# Designing a nanobody against a mixed greasy and charged face of shikimate kinase

The target is shikimate kinase, and the site poses an awkward chemical problem. Greasy side chains (Met157, Val159, Ile160, Leu163) lie close to charged ones (Glu24, Arg26, Arg156, Glu164), with the polar Gln167 and Gln168 nearby. A binder has to cover the first group without leaving the second unsatisfied.

Target: MRNLILVGPMGAGKSTIGRLLAKELRLLFKDSDKEIELRCGANIPWIFDKEGEPGFRDREQAMIAELCALDGVVLATGGGAVMREANRQALHQGGRVIYLHASVEQQVGRTARDRNRPLLRTANPEATLRTLLETRDPLYREIADLVVETDERPPRMVVIDILERLQQLPPR

The binder is a nanobody, numbered sequentially along the chain shown rather than by an antibody scheme.

Starting design: QVQLQESGGGLVQPGGSLRLSCAASGSPIRIYVMGWYRQPPGKQREWVATILSDGETFYADSVKGRFAISRDNAKNTVYLQMNDLKPEDTAVYYCNALRYLEQSWGQGTQVTVSS

Backbone model:
Amino acid sequence: MRNLILVGPMGAGKSTIGRLLAKELRLLFKDSDKEIELRCGANIPWIFDKEGEPGFRDREQAMIAELCALDGVVLATGGGAVMREANRQALHQGGRVIYLHASVEQQVGRTARDRNRPLLRTANPEATLRTLLETRDPLYREIADLVVETDERPPRMVVIDILERLQQLPPR
Amino acid sequence: QVQLQESGGGLVQPGGSLRLSCAASGSPIRIYVMGWYRQPPGKQREWVATILSDGETFYADSVKGRFAISRDNAKNTVYLQMNDLKPEDTAVYYCNALRYLEQSWGQGTQVTVSS
């Protein structure tokens, strides 16, 4: 097992859970969205504005490939990373994939105060989140080794659930 | 590479107590996530308890309030205090150490709860 990879929708706690996992496992934590921003010197909304979604997805694909080639990291990914087959292949080959599932209701609650997300600048953010999850849920499940529910659970309990289930996975 | 050896198992009557020990060598246990697991007869291995690096402890619902995991870093040993034992606690108990996505298992110690 080379890396531990977190996938799932916004509001599922990928960065929070990922940092806690990395601490307990003595691994480095990487967030692909943050790494894209650092390399570009710009935040994601700016990249979307200047290069469009296709430009961002090209950068995301390159970054995912680079990060999945590392060893010994906990990698948090953007919610849309699974949309490209190349990314699904890289993530699946890069390590153990954990799908952090959050219901649309929890995603709505978590994102209602953060109105600066490009895909949620609509009249009906709940409908947008539901459509995104419906599209992406099968893709998360396609590559996931574990599916972990996060709805209204303390982050430390989610971490324990992941740790105990990781030890029960068969070797690859 | 840490090596783990469990001890303290045996035959006990329902309602009784046992204390399991997991002695570690080759590495200090303080740098691992340490846990206890068990395999009942004819069933899959199941999680029992975990102690994190900061000392916080977690338990499976089936053992909460009856079992207590602890760690003695100076003796390089993890313990499982088992109280109010029930026949369904009968299993081989395994110690596990997890670090860097690698895990080490002990050989196991048998606990049998029977009248």

In the starting model, binder Thr50, Leu52 and Phe58 in CDR2 covered target Ile160, while binder Asp54 and Glu56 formed salt bridges with target Arg156. Binder Ser53 hydrogen-bonded to target Glu24. In CDR3, binder Leu98, Tyr100 and Leu101 lay along the target's Asn3 and its Leu25 to Leu27 stretch. Every structure and verdict below was computed by a model; none was measured at the bench.

## 1. Y100Q

With Y100Q introduced, the binder's complex with the target was predicted to form far more readily, and the mutant became the working design. Tyr100, in CDR3, had paired backbone to backbone with target Leu25 and lain against target Arg26 and Leu27. Gln100 kept all of that, and its side chain added a hydrogen bond to the backbone of Arg26. Shedding the bulky aromatic ring may have mattered as much as the new bond.

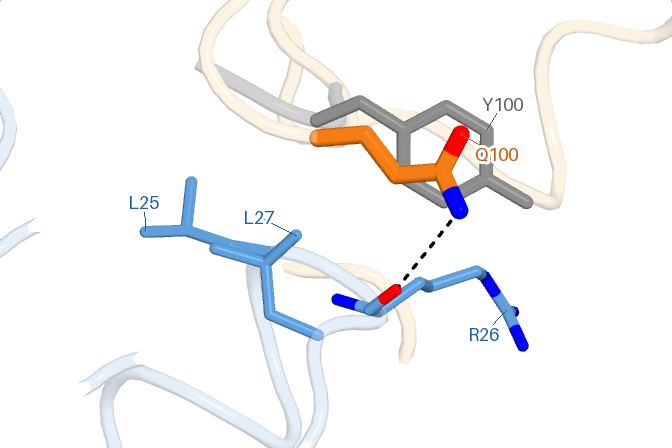
Close-up of Y100Q, with the old side chain in gray, the new one in orange and target residues Leu25, Arg26 and Leu27 in blue. Only one of the repeated predictions is pictured each time, with dashes for its possible hydrogen bonds; a bond that most other predictions lack is treated as absent in the text.

## 2. F58V

The modeled complex suggested that F58V, versus the working design, greatly loosened binding to the target, so the mutation was dropped. Phe58, in CDR2, had covered target Met157 and Ile160. The mutant could not be placed reliably on the target, so there are no new contacts to read. Valine is greasy too, but smaller and without a ring; whether that accounts for so large a loss is unclear.

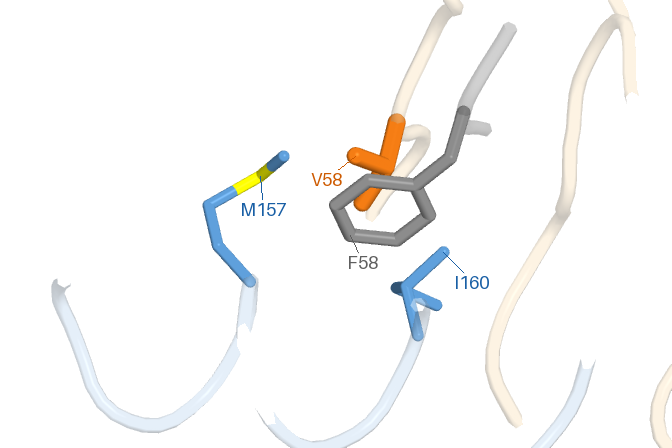
Close-up of F58V beside target residues Met157 and Ile160.

## 3. L52G/D54H/F58H

For L52G/D54H/F58H together, the predicted verdict was severe impairment, and the working design stood. All three positions are in CDR2. Leu52 had covered target Glu24 and Ile160, Asp54 had bridged to target Arg156 despite sitting near the like-charged Glu24, and Phe58 had covered Met157 and Ile160. The model again gave no trustworthy placement. Glycine has no side chain to cover a greasy surface, which probably hurt, but the mutations were never separated and the blame cannot be divided.

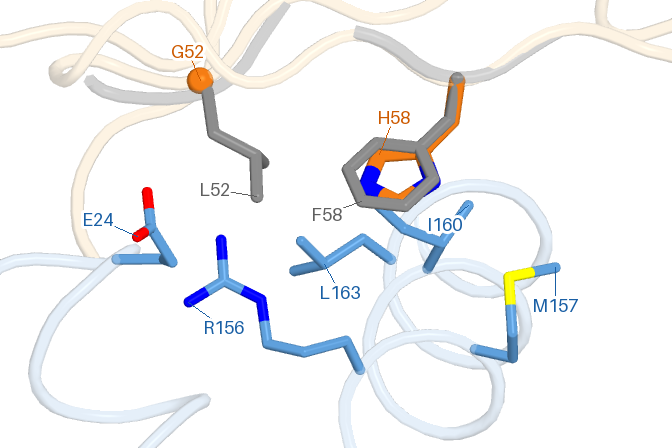
Close-up of L52G and F58H laid onto the earlier design's pose, with target residues Glu24, Arg156, Met157, Ile160 and Leu163.

## 4. I31V

The I31V mutant's affinity was predicted to stay about level with that of the working design, which was kept. Ile31, in CDR1, lay against target Arg26 and also hydrogen-bonded to it through its own backbone. Val31 kept the side-chain contact but lost the hydrogen bond. The two residues are alike in shape and greasiness, which probably explains why so little changed.

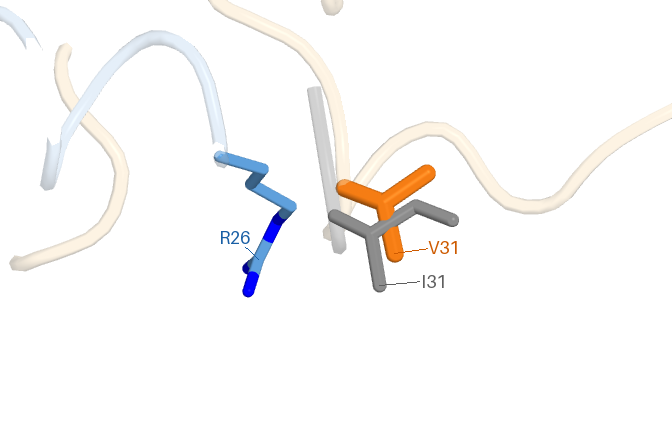
Close-up of I31V beside target residue Arg26.

## 5. S53N

With S53N introduced, the complex was predicted to form less readily, and the mutation was not carried forward. Ser53, in CDR2, had hydrogen-bonded to target Glu24 through both its backbone and its side chain. Asn53 kept both bonds, and its side chain added another to the backbone of Glu24. On paper that is a richer set of contacts, so they do not explain the decline.

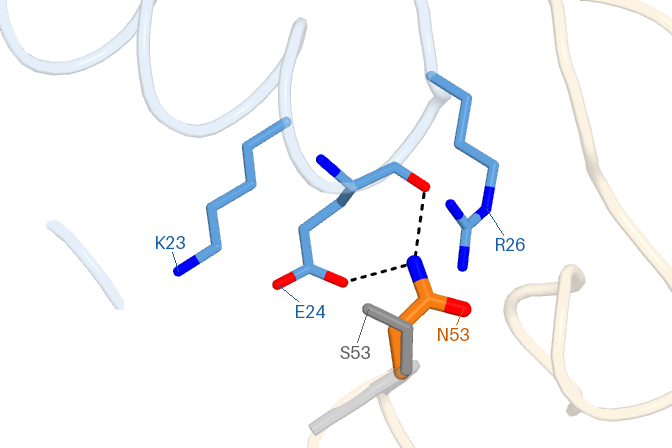
Close-up of S53N beside target residues Lys23, Glu24 and Arg26.

## 6. V33L

The modeled complex suggested that V33L loosened binding to the target by a wide margin, and the working design was retained. Val33, in CDR1, had nestled between target Glu24 and Leu163. Leu33 kept Leu163 but lost Glu24. Two neighbors suffered as well: binder Ile31 came away from target Arg26, and binder Asn96 from target Gln167. The likeliest reading is that leucine's extra bulk did not fit this spot and disturbed the loops around it.

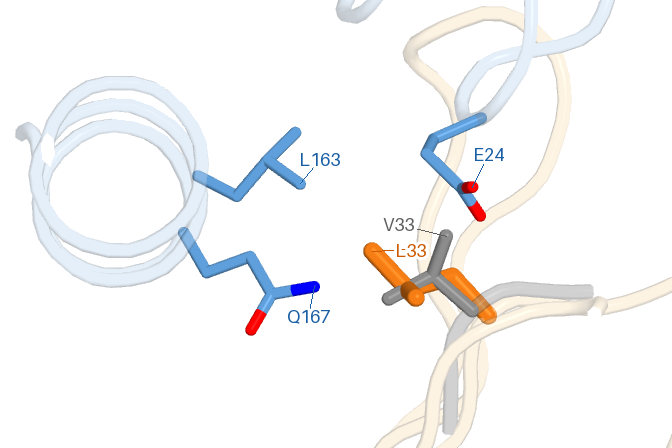
Close-up of V33L beside target residues Glu24, Leu163 and Gln167.

## 7. I31L/S53R/F58D

For I31L/S53R/F58D, the predicted verdict was improvement, and this triple mutant became the working design. Leu31 kept only a marginal touch on target Arg26, where Ile31 had made a fuller contact and a backbone hydrogen bond. Arg53 kept the backbone bond to target Glu24, lay against Glu24 and Arg26, and reached the backbone of Lys23 with its side chain, although it sat near the like charge of Arg26. Asp58 still touched Met157 and Ile160. Elsewhere, binder Leu52 gained Val159 and Leu98 gained Leu163, while Glu56 gave up its salt bridge with Arg156 but stayed in contact. Arginine's length and its attraction to Glu24 may have helped, but the three mutations cannot be credited separately.

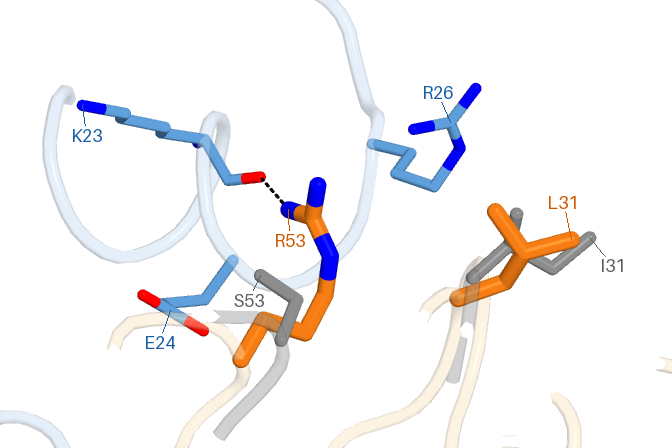
Close-up of I31L and S53R beside target residues Lys23, Glu24 and Arg26.

## 8. Q103S

The Q103S mutant's affinity was predicted to rise above that of the working design, and the mutation was carried forward. Gln103, in CDR3, had lain against target Gln167, with its side chain hydrogen-bonded to that residue's backbone. Ser103 made a single hydrogen bond to Gln167, and binder Tyr37 lost its own bond there. The contact list thus grew shorter while the prediction improved. Serine is smaller and less floppy than glutamine, so it may be easier to hold in place, but the contacts do not prove it.

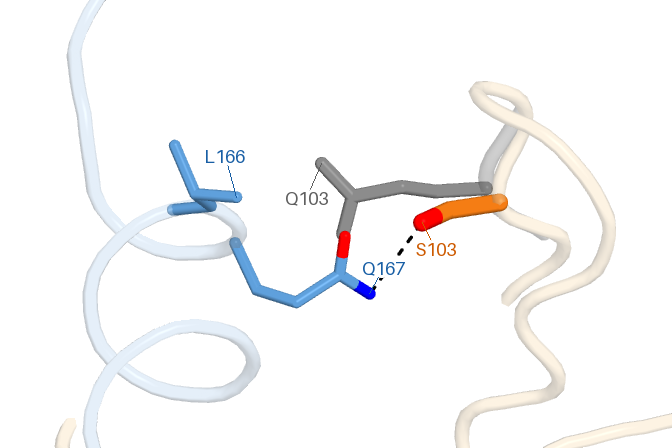
Close-up of Q103S beside target residues Leu166 and Gln167.

## 9. Q100G

With Q100G introduced, the complex was predicted to form about as readily as before, and the working design stayed as it was. By this stage Gln100 paired backbone to backbone with target Leu25 and touched Leu27 with its side chain. Gly100 lost the touch and kept the pairing. The inference is that the backbone does most of the useful work here and the glutamine side chain adds little.

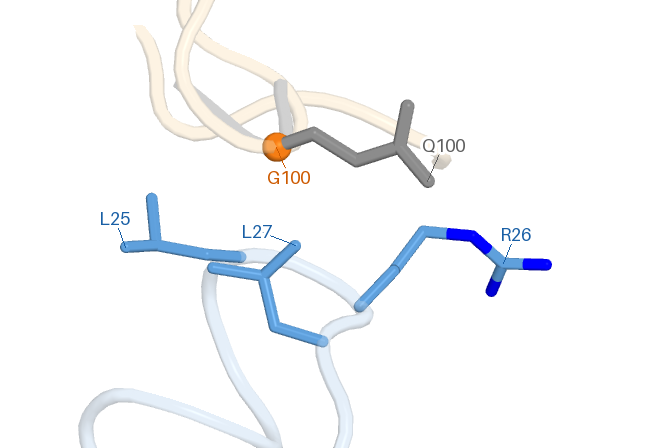
Close-up of Q100G beside target residues Leu25, Arg26 and Leu27.

## 10. R99L

The modeled complex suggested that R99L left binding to the target essentially unchanged, and the mutation was not adopted. Arg99, in CDR3, sat near target Arg26, positive charge beside positive charge. Leu99 removed that clash and lay against Arg26 instead. Since relief brought no predicted gain, the repulsion was probably mild.

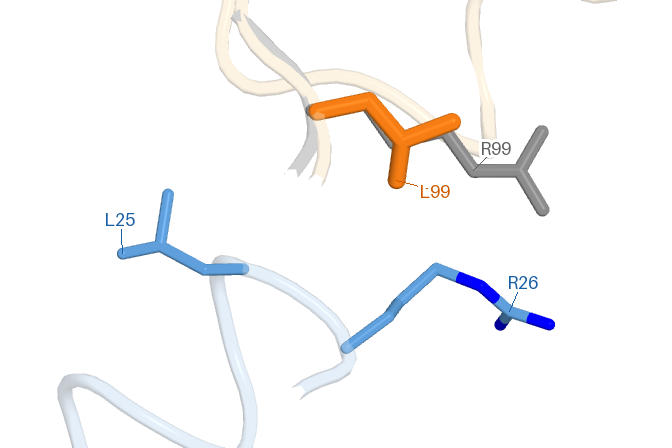
Close-up of R99L beside target residues Leu25 and Arg26.

## 11. L101I

For L101I, the predicted verdict was impairment, and the working design was kept. Leu101, in CDR3, touched five target residues: Met1, Arg2, Asn3, Leu4 and Leu27. Ile101 held on to Met1, Arg2 and Leu4 but lost Asn3 and Leu27. Isoleucine is just as greasy as leucine but branches closer to the backbone, so shape, not greasiness, is the likely difference.

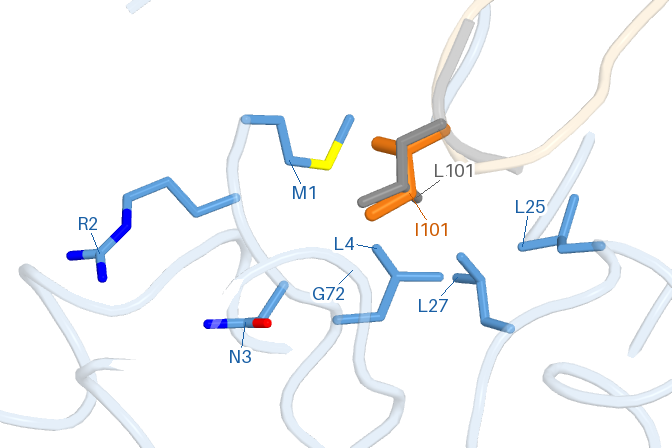
Close-up of L101I beside target residues Met1, Arg2, Asn3, Leu4, Leu25, Leu27 and Gly72.

## 12. E56D/D58G/R99E

The E56D/D58G/R99E mutant's affinity was predicted to stay about level with that of the working design, which was not replaced. Glu56 had touched target Arg156 and Met157; Asp56 gave up Met157 but formed a salt bridge with Arg156. Gly58 barely reached Ile160, where Asp58 had touched both Met157 and Ile160. Glu99 replaced a like charge near target Arg26 with a salt bridge. Binder Leu31 gained a backbone hydrogen bond to Arg26, while Leu52 lost Arg156. New charge pairs may have offset lost coverage, but the combination cannot show which change did what.

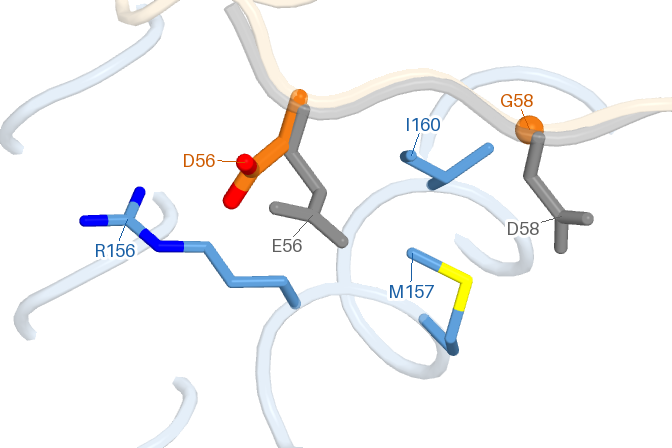
Close-up of E56D and D58G beside target residues Arg156, Met157 and Ile160.

## 13. V33E/L52T/Q100Y

With V33E/L52T/Q100Y introduced, the complex was predicted to form far less readily, and the working design stood. Val33 had touched target Glu24 and Leu163, Leu52 had covered Glu24, Arg156, Val159 and Ile160, and Gln100 had paired with Leu25 and touched Leu27. The mutant had no dependable placement, so its contacts cannot be described. Putting a negative Glu33 where Val33 had met the negative Glu24 is a plausible source of trouble, though only one of three.

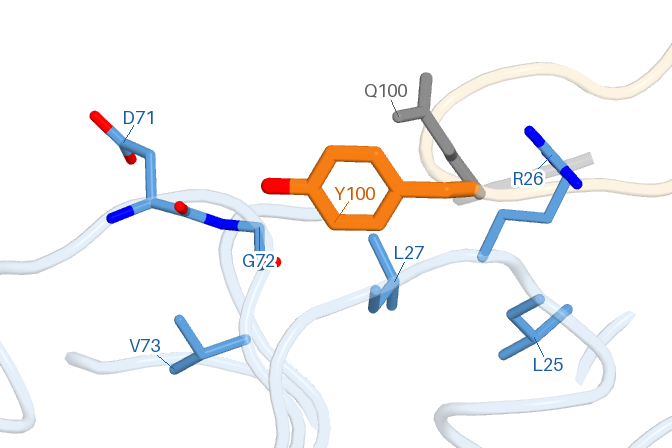
Close-up of Q100Y laid onto the earlier design's pose, with target residues Leu25, Arg26, Leu27, Asp71, Gly72 and Val73.

## 14. T50I/L52M/L101I

The modeled complex suggested that T50I/L52M/L101I greatly loosened binding to the target, and none of the three was kept. Thr50 had touched target Ile160; Ile50 moved to Leu163 and Glu164. Met52 kept Glu24 and Ile160 and gained Leu163, but lost Arg156 and Val159. Ile101 lost Leu27. Binder Tyr37 gained hydrogen bonds to Gln167 and the backbone of Glu164, and Val33 gained a backbone one to Gln167, yet Val33 lost Leu163 and Trp47 lost Ile160. The new polar bonds evidently did not compensate in the prediction, perhaps because the greasy contacts had been rearranged.

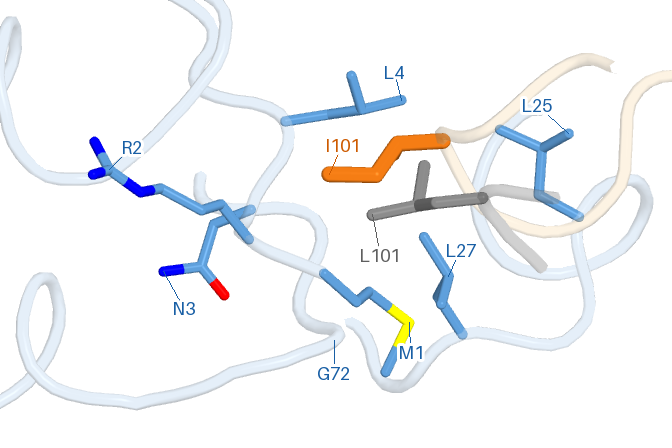
Close-up of L101I in the triple mutant, beside target residues Met1, Arg2, Asn3, Leu4, Leu25, Leu27 and Gly72.

## 15. T50M

For T50M, the predicted verdict was impairment, and the working design was unchanged. Thr50 touched only target Ile160, whereas Met50 touched Ile160, Leu163 and Glu164. Binder Arg45 also gained a side-chain hydrogen bond to the backbone of Gln167. Against this, binder Leu52 lost Arg156 and Val159. The longer methionine probably crowded its neighbor, trading good coverage for new.

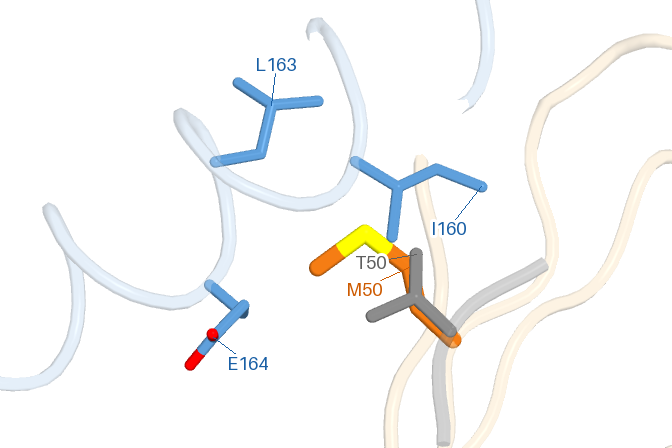
Close-up of T50M beside target residues Ile160, Leu163 and Glu164.

## 16. L52T

The L52T mutant's affinity was predicted to sink far below that of the working design, and the mutation was rejected. Leu52 covered target Glu24, Arg156, Val159 and Ile160; Thr52 kept only Glu24 and Ile160. The damage spread: binder Trp47 lost Ile160, Glu56 lost Met157 and Leu98 lost Leu163. Threonine is smaller and more polar than leucine, so it probably could not fill the same greasy space.

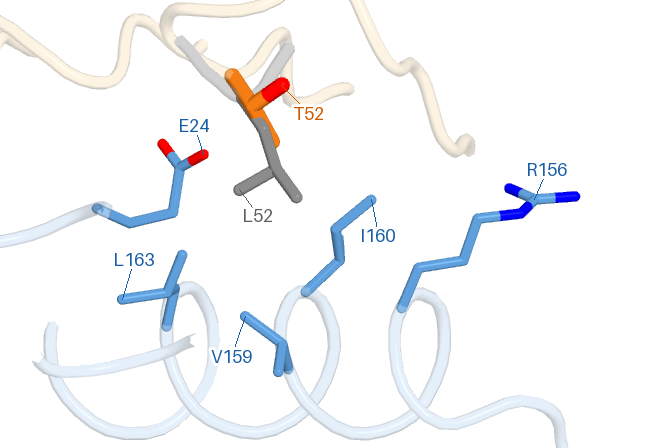
Close-up of L52T beside target residues Glu24, Arg156, Val159, Ile160 and Leu163.

## The final design

The overall best was the design reached with Q103S. It differs from the start by I31L/S53R/F58D/Y100Q/Q103S and was predicted to bind far better.

Final design: QVQLQESGGGLVQPGGSLRLSCAASGSPIRLYVMGWYRQPPGKQREWVATILRDGETDYADSVKGRFAISRDNAKNTVYLQMNDLKPEDTAVYYCNALRQLESSWGQGTQVTVSS

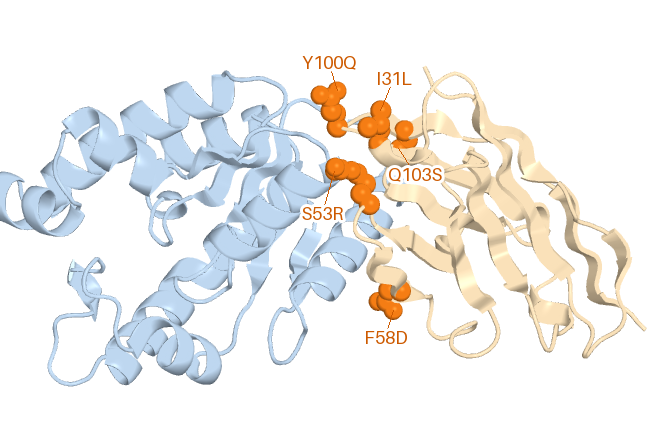
The whole final complex, with the target in pale blue, the binder in pale orange and the side chains that differ from the start as orange spheres.

## What this target wants from a binder

The predictions favor a compact greasy core. Position 52 wants leucine: threonine alone was costly, and glycine and methionine appeared only in combinations that failed. Position 33 wants a small greasy residue such as valine, since leucine was too much. Position 50 favors threonine over methionine, and isoleucine there was tried only in a failing combination. Position 101 wants leucine specifically, because isoleucine lost ground.

Around that core, polarity and small size are often welcome. Position 100 does well with glutamine or glycine, provided the backbone pairing with target Leu25 survives; tyrosine is best avoided. Position 103 favors serine over glutamine beside target Gln167. At position 53 asparagine hurt, while arginine arrived within a successful combination, so its own merit is likely but unproven. Position 58 is subtler: valine failed in the original setting, yet aspartate belonged to the improved triple mutant and glycine to a neutral one, so greasiness is not a requirement there.

Acidic residues at 54 and 56 suit target Arg156, though neither was tested alone. Positions 31 and 99 look forgiving. Above all, the predictions warn against judging a mutation by its number of contacts: several mutants gained bonds and still fared worse, often when well-placed greasy neighbors were disturbed.